# Substitutions in an antibody against a Bacteroides toxin

Our target is a RelE/StbE family addiction module toxin from Bacteroides: MAKQVIWSLVAKKQLKEAFQILKLKNGNNEVGEVLYVQLQNILHRISMNPFIGQTTEVENIRYIIPHPGYTLFYRHSLKKIEVVVLWDNRLKMGELKVIPKKE

We start from this antibody Fv, with each chain numbered sequentially: VH: QVQLVQSGAEVKKPGASVKVSCKASGYTFTSYYMHWVRQAPGQGLEWMGYINAKSGDTKYAQNFQDRVTMTRDTSISTAYMELSRLRSDDTAVYYCARGLGDSWSRSPFRYWGQGTTVTVSS VL: DIVMSQSPSSLSASVGDRVTITCKSSQSLFRKNYLNDFLAWYQQKPGKSPKLLIYWGETRLSGVPDRFSGSGSGTDFTLTISSLQPEDFATYYCQQFYDGSTFGQGTKLEIK

Structure prediction before any mutation:
């Protein structure tokens, strides 16, 4: 059975910002739609097997790059997958200090 | 509304150079790589290289490395491809093509110019 | 450089037929961080620019009819047209975009 996928408030805001930025850069919604389709496909795979993402310093947090401009960080547990951060790869990695290190 | 409009057809003699322009509109020019692809009559597609519209950094396919120069002018959202020391086998249609996503150097080509026919004959 | 080999070079078929075109790369096109194969398929009609159909091996671009499907992974890829329409007679190219770009030599699909 696929685990439930939920989005943190931070990640929801980052997704909205990503769509707005991609719309401005592309001049239409096409690139945002590509990102959305890829996120849906990747999250479905993660819900079936949470361990397909790359490891991080935090034991239960993994990542995948669904789009060259964005990195998806997720937390997994027995019952659910939580999207913690959708990171804009054009930003400096040090700004990822807000990613939880503890459960 | 993304549109790539190329300069008109060119006829050149062997040994000359040709410079093809590609004017972009409908998107943020500096956010995307521009690729160049050519197609000789009756032949397949051949990738020539790309330019990062923001930085101006280039990557050229090996067999064009010593003859191709790609540039851009960000003030008019225009990319250029110049091929020097032309030979008869450079006769082809030359396309500019933009990638699918912003900042993707590794991308499929979503938007294509209409093509510029370059004929090299003595 | 990554070599792309397409098969067949040409193919004759009738409206309604199911057609497959294959593409083989000289190395794997799969990137683990992306969980994707860096392979695309294009359609080109005479006198026209190429048209992107499929990217990441199997993802159909919005607006492309669902009779077009991509499959395969790693080094071996297939484009399938499940029921040919009159407008599908064209030349088809695969493209790797793993490192630089390389196209297959093309497959010309003709009416029988």
């Amino acid at each position: 059975m696929a685990k439930q996928v939920i989005w943190s408030l931070v990640a929801k805001k980052q997704l909205k910002e990503a769509f707005q930025i991609l719309k401005l850069k592309n001049g239409n919604n096409e690139v945002g739609e590509v990102l959305y389709v890829q996120l849906q496909n990747i999250l479905h795979r993660i819900s079936m097997n949470p361990f397909i993402g790359q490891t991080t310093e935090v034991e239960n947090i993994r990542y995948i790059i669904p789009h060259p401009g964005y990195t998806l960080f997720y937390r997994h547990s027995l019952k659910k997958i939580e999207v913690v951060v959708l990171w804009d790869n054009r930003l400096k990695m040090g700004e990822l200090k807000v990613i939880p290190k503890k459960e | 509304q993304v549109q790539l409009v190329q300069s008109g057809a060119e006829v050149k003699k062997p040994g000359a150079s040709v410079k093809v322009s590609c004017k972009a509109s409908g998107y943020t020019f500096t956010s995307y790589y521009m690729h160049w692809v050519r197609q000789a009559p009756g032949q397949g597609l051949e990738w020539m290289g790309y330019i990062n519209a923001k930085s101006g950094d280039t990557k050229y396919a090996q067999n064009f490395q010593d003859r191709v120069t790609m540039t851009r002018d960000t003030s008019i959202s225009t990319a250029y491809m110049e091929l020097s020391r032309l030979r008869s086998d450079d006769t082809a249609v030359y396309y500019c093509a933009r990638g699918l996503g912003d900042s993707w150097s590794r991308s499929p080509f979503r938007y294509w110019g209409q093509g510029t026919t370059v004929t090299v004959s003595s | 450089d990554i070599v792309m080999s397409q098969s067949p070079s040409s193919l004759s078929a009738s409206v309604g037929d199911r057609v497959t075109i294959t593409c083989k790369s000289s190395q794997s096109l799969f990137r683990k961080n992306y969980l994707n194969d860096f392979l695309a398929w294009y359609q080109q009609k005479p006198g026209k620019s190429p048209k992107l159909l499929i990217y990441w091996g199997e993802t159909r671009l919005s607006g492309v009819p669902d009779r077009f499907s991509g499959s395969g992974s790693g080094t071996d890829f297939t484009l399938t047209i499940s029921s040919l329409q009159p407008e599908d007679f064209a030349t088809y190219y695969c493209q790797q975009f793993y490192d630089g770009s390389t196209f297959g030599q093309g497959t010309k699909l003709e009416i029988k």

Every structure and binding change here is computed, not measured in the lab.

## Trial 1: VH Y32 to F, VL L61 to F

Following Y to F at VH position 32 and L to F at VL position 61, predicted affinity increases over the starting design. VH F32 still lies against target K25 and N26 but, lacking a hydroxyl, gives up the hydrogen bond to N26. VL position 61 only grazes target E30, before and after. We can't separate the two effects here, and both substitutions enter the current lead.

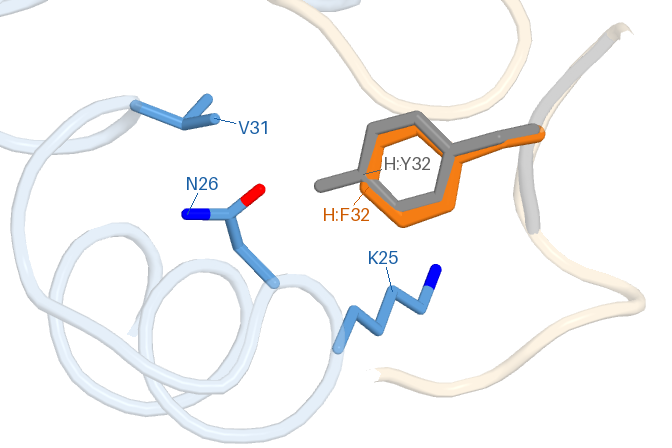
Y (gray) to F (orange) at VH position 32, with target K25, N26 and V31 (blue). In every panel, a dashed line is a polar contact in that particular model; some don't hold up in repeat predictions, and the text doesn't count them.

## Trial 2: VH R110 to N

The variant with R to N at VH position 110 is predicted to bind worse than the current lead. Arginine rests against target E30 and forms a salt bridge, whereas asparagine offers only a hydrogen bond. The charge pairing probably matters, and we keep arginine.

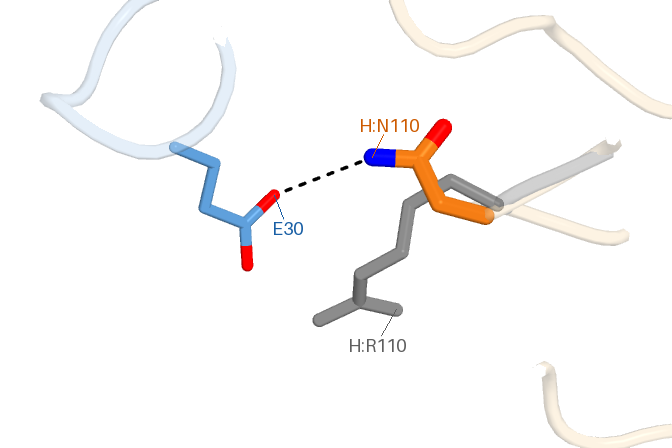
R to N at VH position 110, with target E30.

## Trial 3: VH G101 to L, VL N33 to A

Here's what G to L at VH position 101 and N to A at VL position 33 do: they raise predicted affinity. In CDR-H3, glycine scarcely reaches the target, while leucine meets target P68, and neighbouring VH D102 gains a hydrogen bond to target H67. VL position 33 bonds to target I65 backbone to backbone, which alanine can do too. We carry both forward.

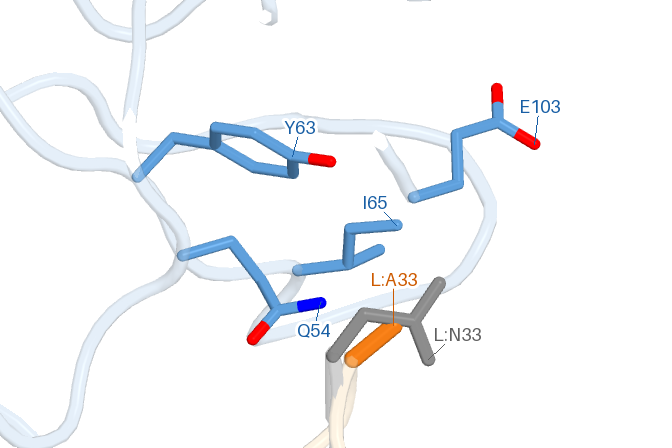
N to A at VL position 33, with target Q54, Y63, I65 and E103.

## Trial 4: VH S31 to D, VH Y111 to N

Relative to the current lead, S to D at VH position 31 with Y to N at VH position 111 greatly weakens the modelled association. Aspartate touches target K25 as serine does, but asparagine loses tyrosine's hydrogen bonds to target N28 and E30. Other packing against target K25 and P68 also loosens. Either substitution could be responsible, and we take neither.

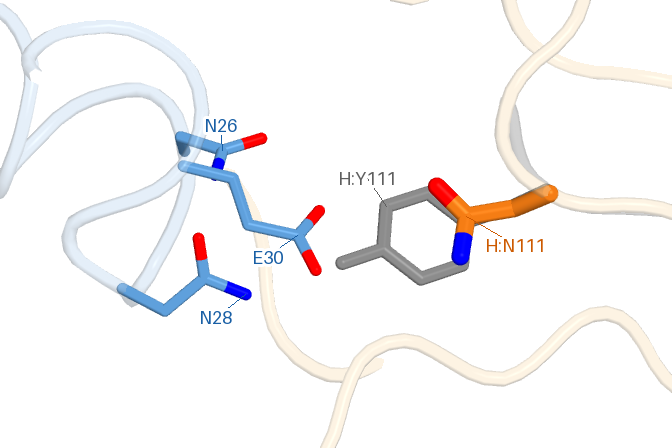
Y to N at VH position 111, with target N26, N28 and E30.

## Trial 5: VH L100 to E

When we introduce L to E at VH position 100, the predicted complex is much weaker. Glutamate keeps leucine's contact with target V34 but brings a negative charge close to target E30. This spot seems to prefer a compact hydrocarbon, and repulsion likely adds to the cost. Leucine stays.

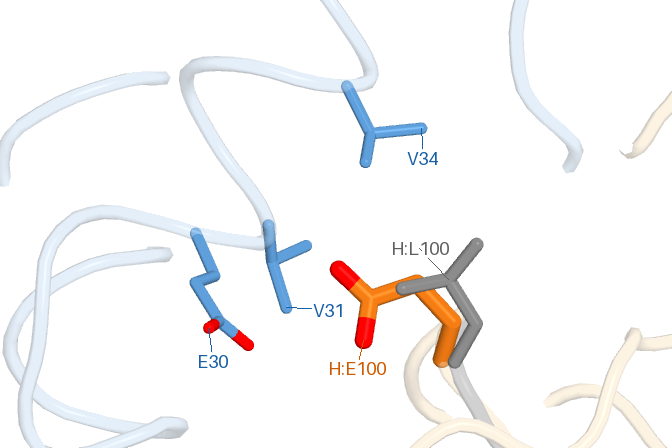
L to E at VH position 100, with target E30, V31 and V34.

## Trial 6: VH L101 to D

Following L to D at VH position 101, computed affinity falls below the current lead's. Both side chains contact target P68, but proline's nonpolar ring is presumably a poor partner for a carboxylate, which prefers water. We keep leucine.

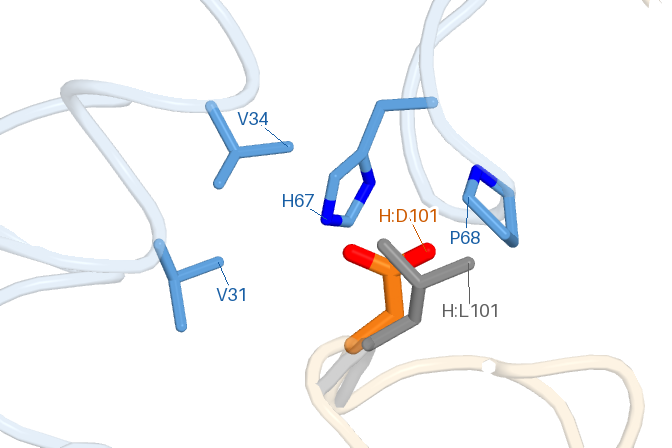
L to D at VH position 101, with target V31, V34, H67 and P68.

## Trial 7: VH T28 to H, VH Y111 to N

The variant with T to H at VH position 28 and Y to N at VH position 111 is predicted to bind about as well as the current lead, which stands. Histidine keeps threonine's contacts with target K25 but loses its hydrogen bond to the target L24 backbone. Asparagine again drops the bonds to target N28 and E30. So trial 4's loss may stem from VH D31 or that particular pairing, unless histidine compensates here.

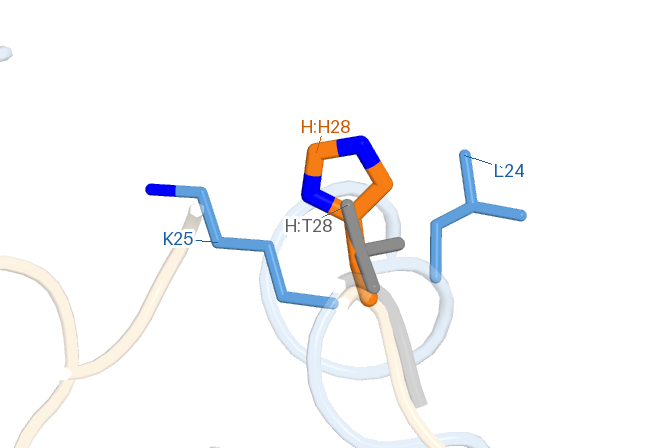
T to H at VH position 28, with target L24 and K25.

## Trial 8: VH S103 to D

Here's what S to D at VH position 103 does: it raises expected affinity. Serine only brushes target K25, while aspartate forms a salt bridge with it. Giving that lysine another acidic partner beside VH D102 plausibly explains the gain, and aspartate joins the current lead.

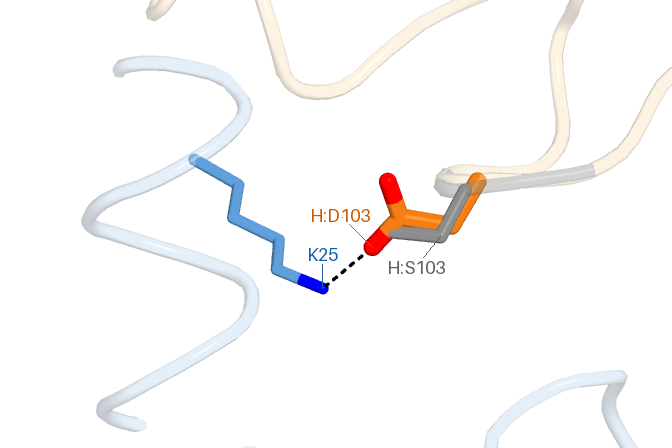
S to D at VH position 103, with target K25.

## Trial 9: VH T28 to I, VH R98 to E

Relative to the current lead, T to I at VH position 28 with R to E at VH position 98 sharply weakens the predicted association. Isoleucine trades the hydrogen bond to target L24 for packing. Glutamate loses arginine's hydrogen bond to target N26 and finds no lasting partner on the target. Packing on target E30 also thins. We might suspect the charge reversal, but it isn't isolated, and we drop both.

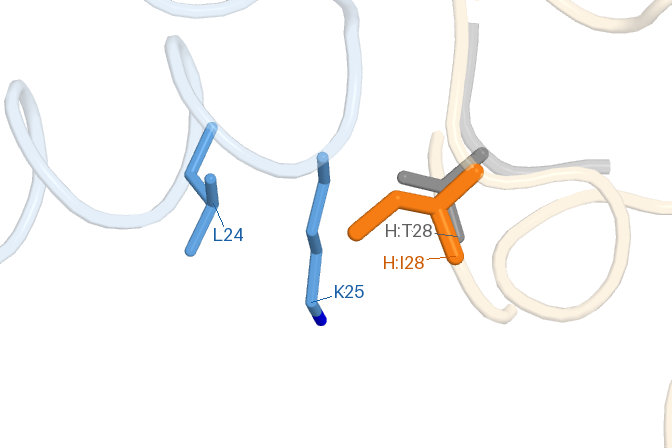
T to I at VH position 28, with target L24 and K25.

## Trial 10: VH Y27 to Q

With Y to Q at VH position 27, the modelled complex is weaker. Tyrosine, in CDR-H1, leans on target N26, whereas glutamine hardly reaches it or K25. The broad ring probably supplies a surface that a flexible amide can't, so it stays.

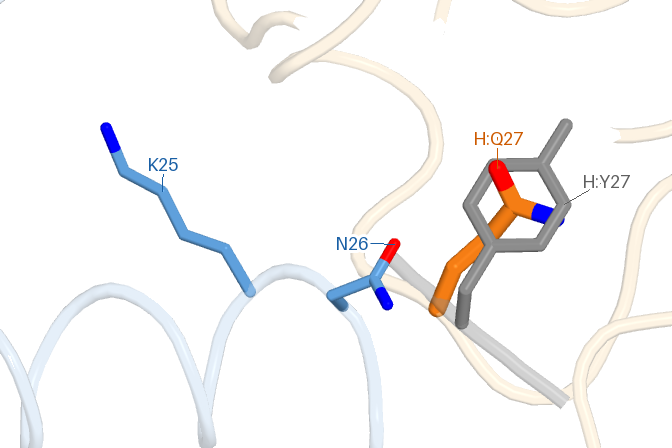
Y to Q at VH position 27, with target K25 and N26.

## Trial 11: VL Y34 to W, VL W56 to S

Following Y to W at VL position 34 and W to S at VL position 56, predicted affinity drops steeply. VL W34 keeps tyrosine's packing against target I65 and adds a hydrogen bond to its backbone. VL S56, however, loses tryptophan's packing and hydrogen bond with target Q38. That loss is a plausible cause, though VH contacts shift too and neither substitution is tested alone. We adopt neither.

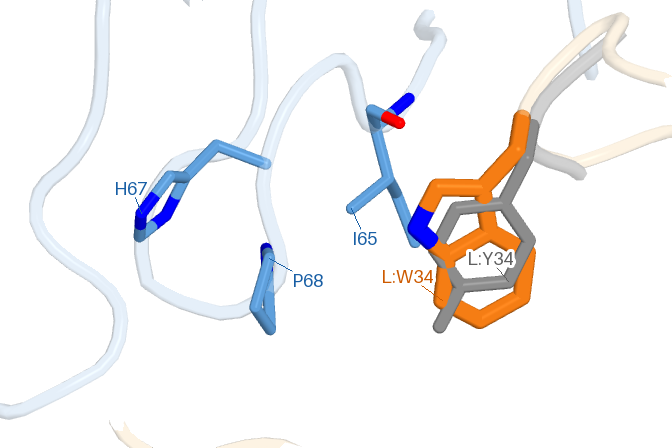
Y to W at VL position 34, with target I65, H67 and P68.

## Trial 12: VL K32 to Q

The variant with K to Q at VL position 32 roughly matches the current lead in predicted binding. Lysine skims target I52, Q54, I64 and E103, while glutamine hydrogen-bonds to the I52 backbone. Perhaps that bond merely replaces one to water. Lysine remains.

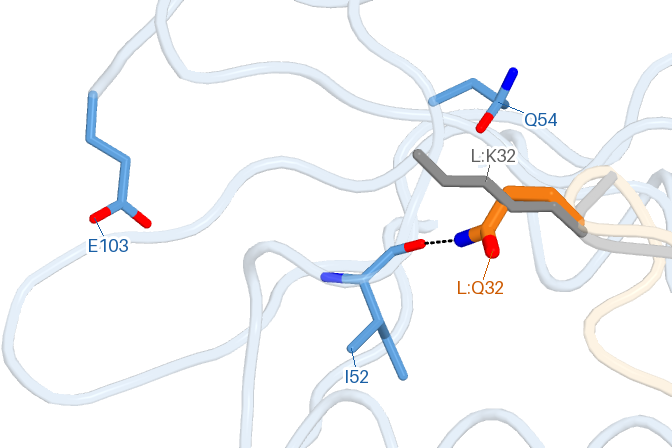
K to Q at VL position 32, with target I52, Q54 and E103.

## Trial 13: VH L100 to Y

Here's what L to Y at VH position 100 does: it greatly lowers computed affinity. Tyrosine keeps the contact with target V34 and reaches E30 as well, but VH F32 comes away from target V31. With glutamate also faring badly, we can infer that both size and polarity matter here. Leucine stays.

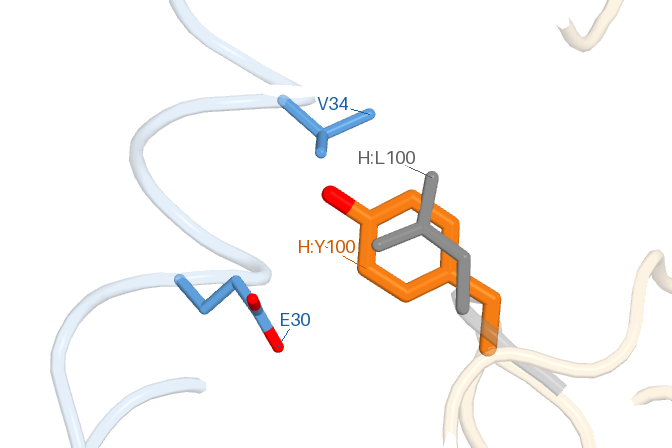
L to Y at VH position 100, with target E30 and V34.

## Trial 14: VH F32 to Y

Relative to the current lead, F to Y at VH position 32 weakens the modelled association. The hydroxyl restores the hydrogen bond to target N26, but the ring no longer sits against target K25 and V31. This reversal isolates one part of trial 1 and suggests that the packing is worth more than the bond. We keep phenylalanine.

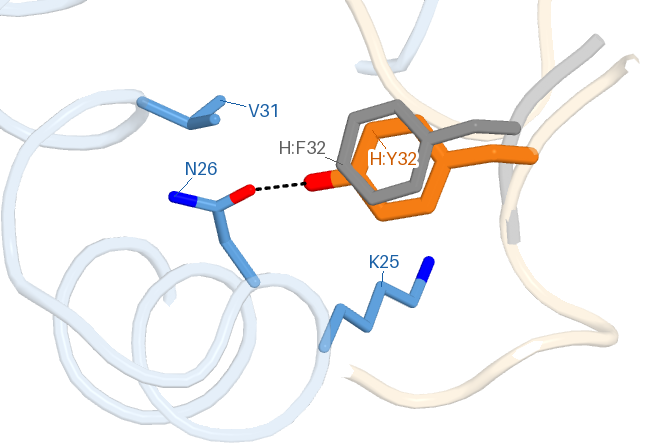
F to Y at VH position 32, with target K25, N26 and V31.

## Trial 15: VL N36 to S

When we introduce N to S at VL position 36, the predicted complex is tighter. Both residues hydrogen-bond to target Q38, but adjacent VL L35 now settles against target R45. The smaller side chain may let CDR-L1 fit more closely. Serine enters the current lead.

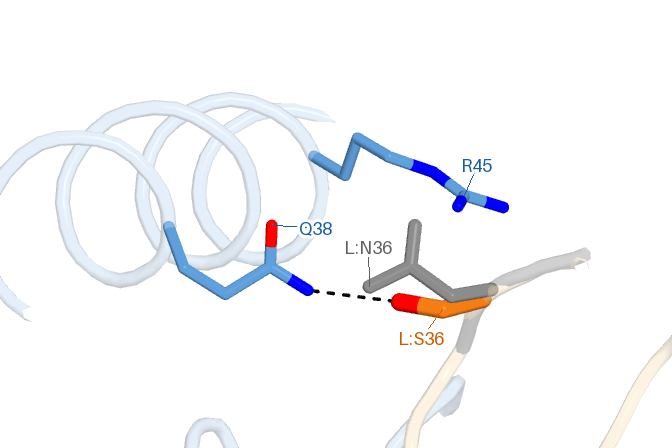
N to S at VL position 36, with target Q38 and R45.

## Trial 16: VH L100 to F, VL A33 to N

Following L to F at VH position 100 and A to N at VL position 33, expected affinity falls far below the current lead's. Phenylalanine still meets target V34, and asparagine keeps the backbone bond to target I65 while adding packing there. These contacts don't explain the loss, though trial 13 suggests that a ring fits poorly at VH position 100. We keep neither.

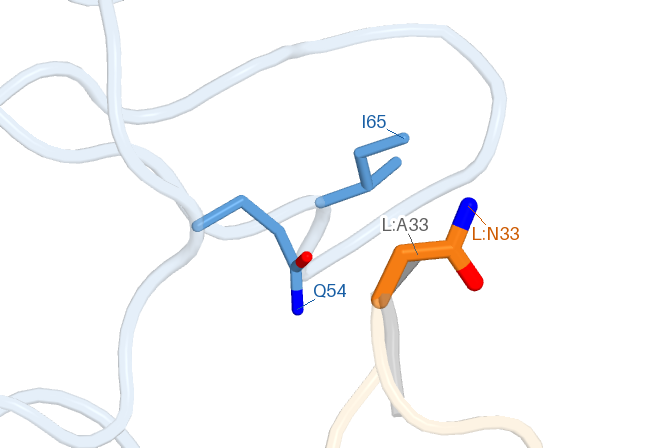
A to N at VL position 33, with target Q54 and I65.

## What the predictions favor

Our best design carries VH F32, L101 and D103 with VL A33, S36 and F61, and is predicted to bind far better than the start: VH: QVQLVQSGAEVKKPGASVKVSCKASGYTFTSFYMHWVRQAPGQGLEWMGYINAKSGDTKYAQNFQDRVTMTRDTSISTAYMELSRLRSDDTAVYYCARGLLDDWSRSPFRYWGQGTTVTVSS VL: DIVMSQSPSSLSASVGDRVTITCKSSQSLFRKAYLSDFLAWYQQKPGKSPKLLIYWGETRFSGVPDRFSGSGSGTDFTLTISSLQPEDFATYYCQQFYDGSTFGQGTKLEIK

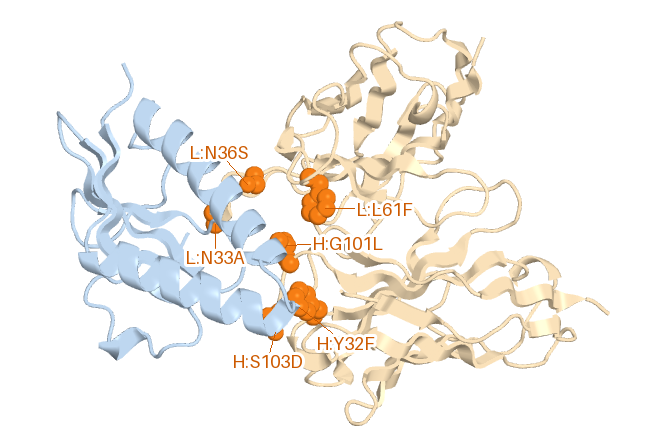
The whole final complex, with the target pale blue, the binder pale orange and side chains that differ from the start as orange spheres.

So what does this target want? Around target K25 and N26, the predictions favor aromatic VH Y27 and F32, with an acid at VH position 103. They favor positive VH R110 opposite target E30, and leucines at VH positions 100 and 101 against target V34 and P68. Beside target Q38, they prefer small, polar VL S36. Support for VH R98 and for VL A33, W56 and F61 is less direct, because it comes only from paired substitutions.

The predictions argue against acids at VH positions 100 and 101, a bulky ring at VH position 100, and a hydroxyl on the VH F32 ring. Nor do they reliably reward an extra hydrogen bond, especially one that costs nonpolar packing.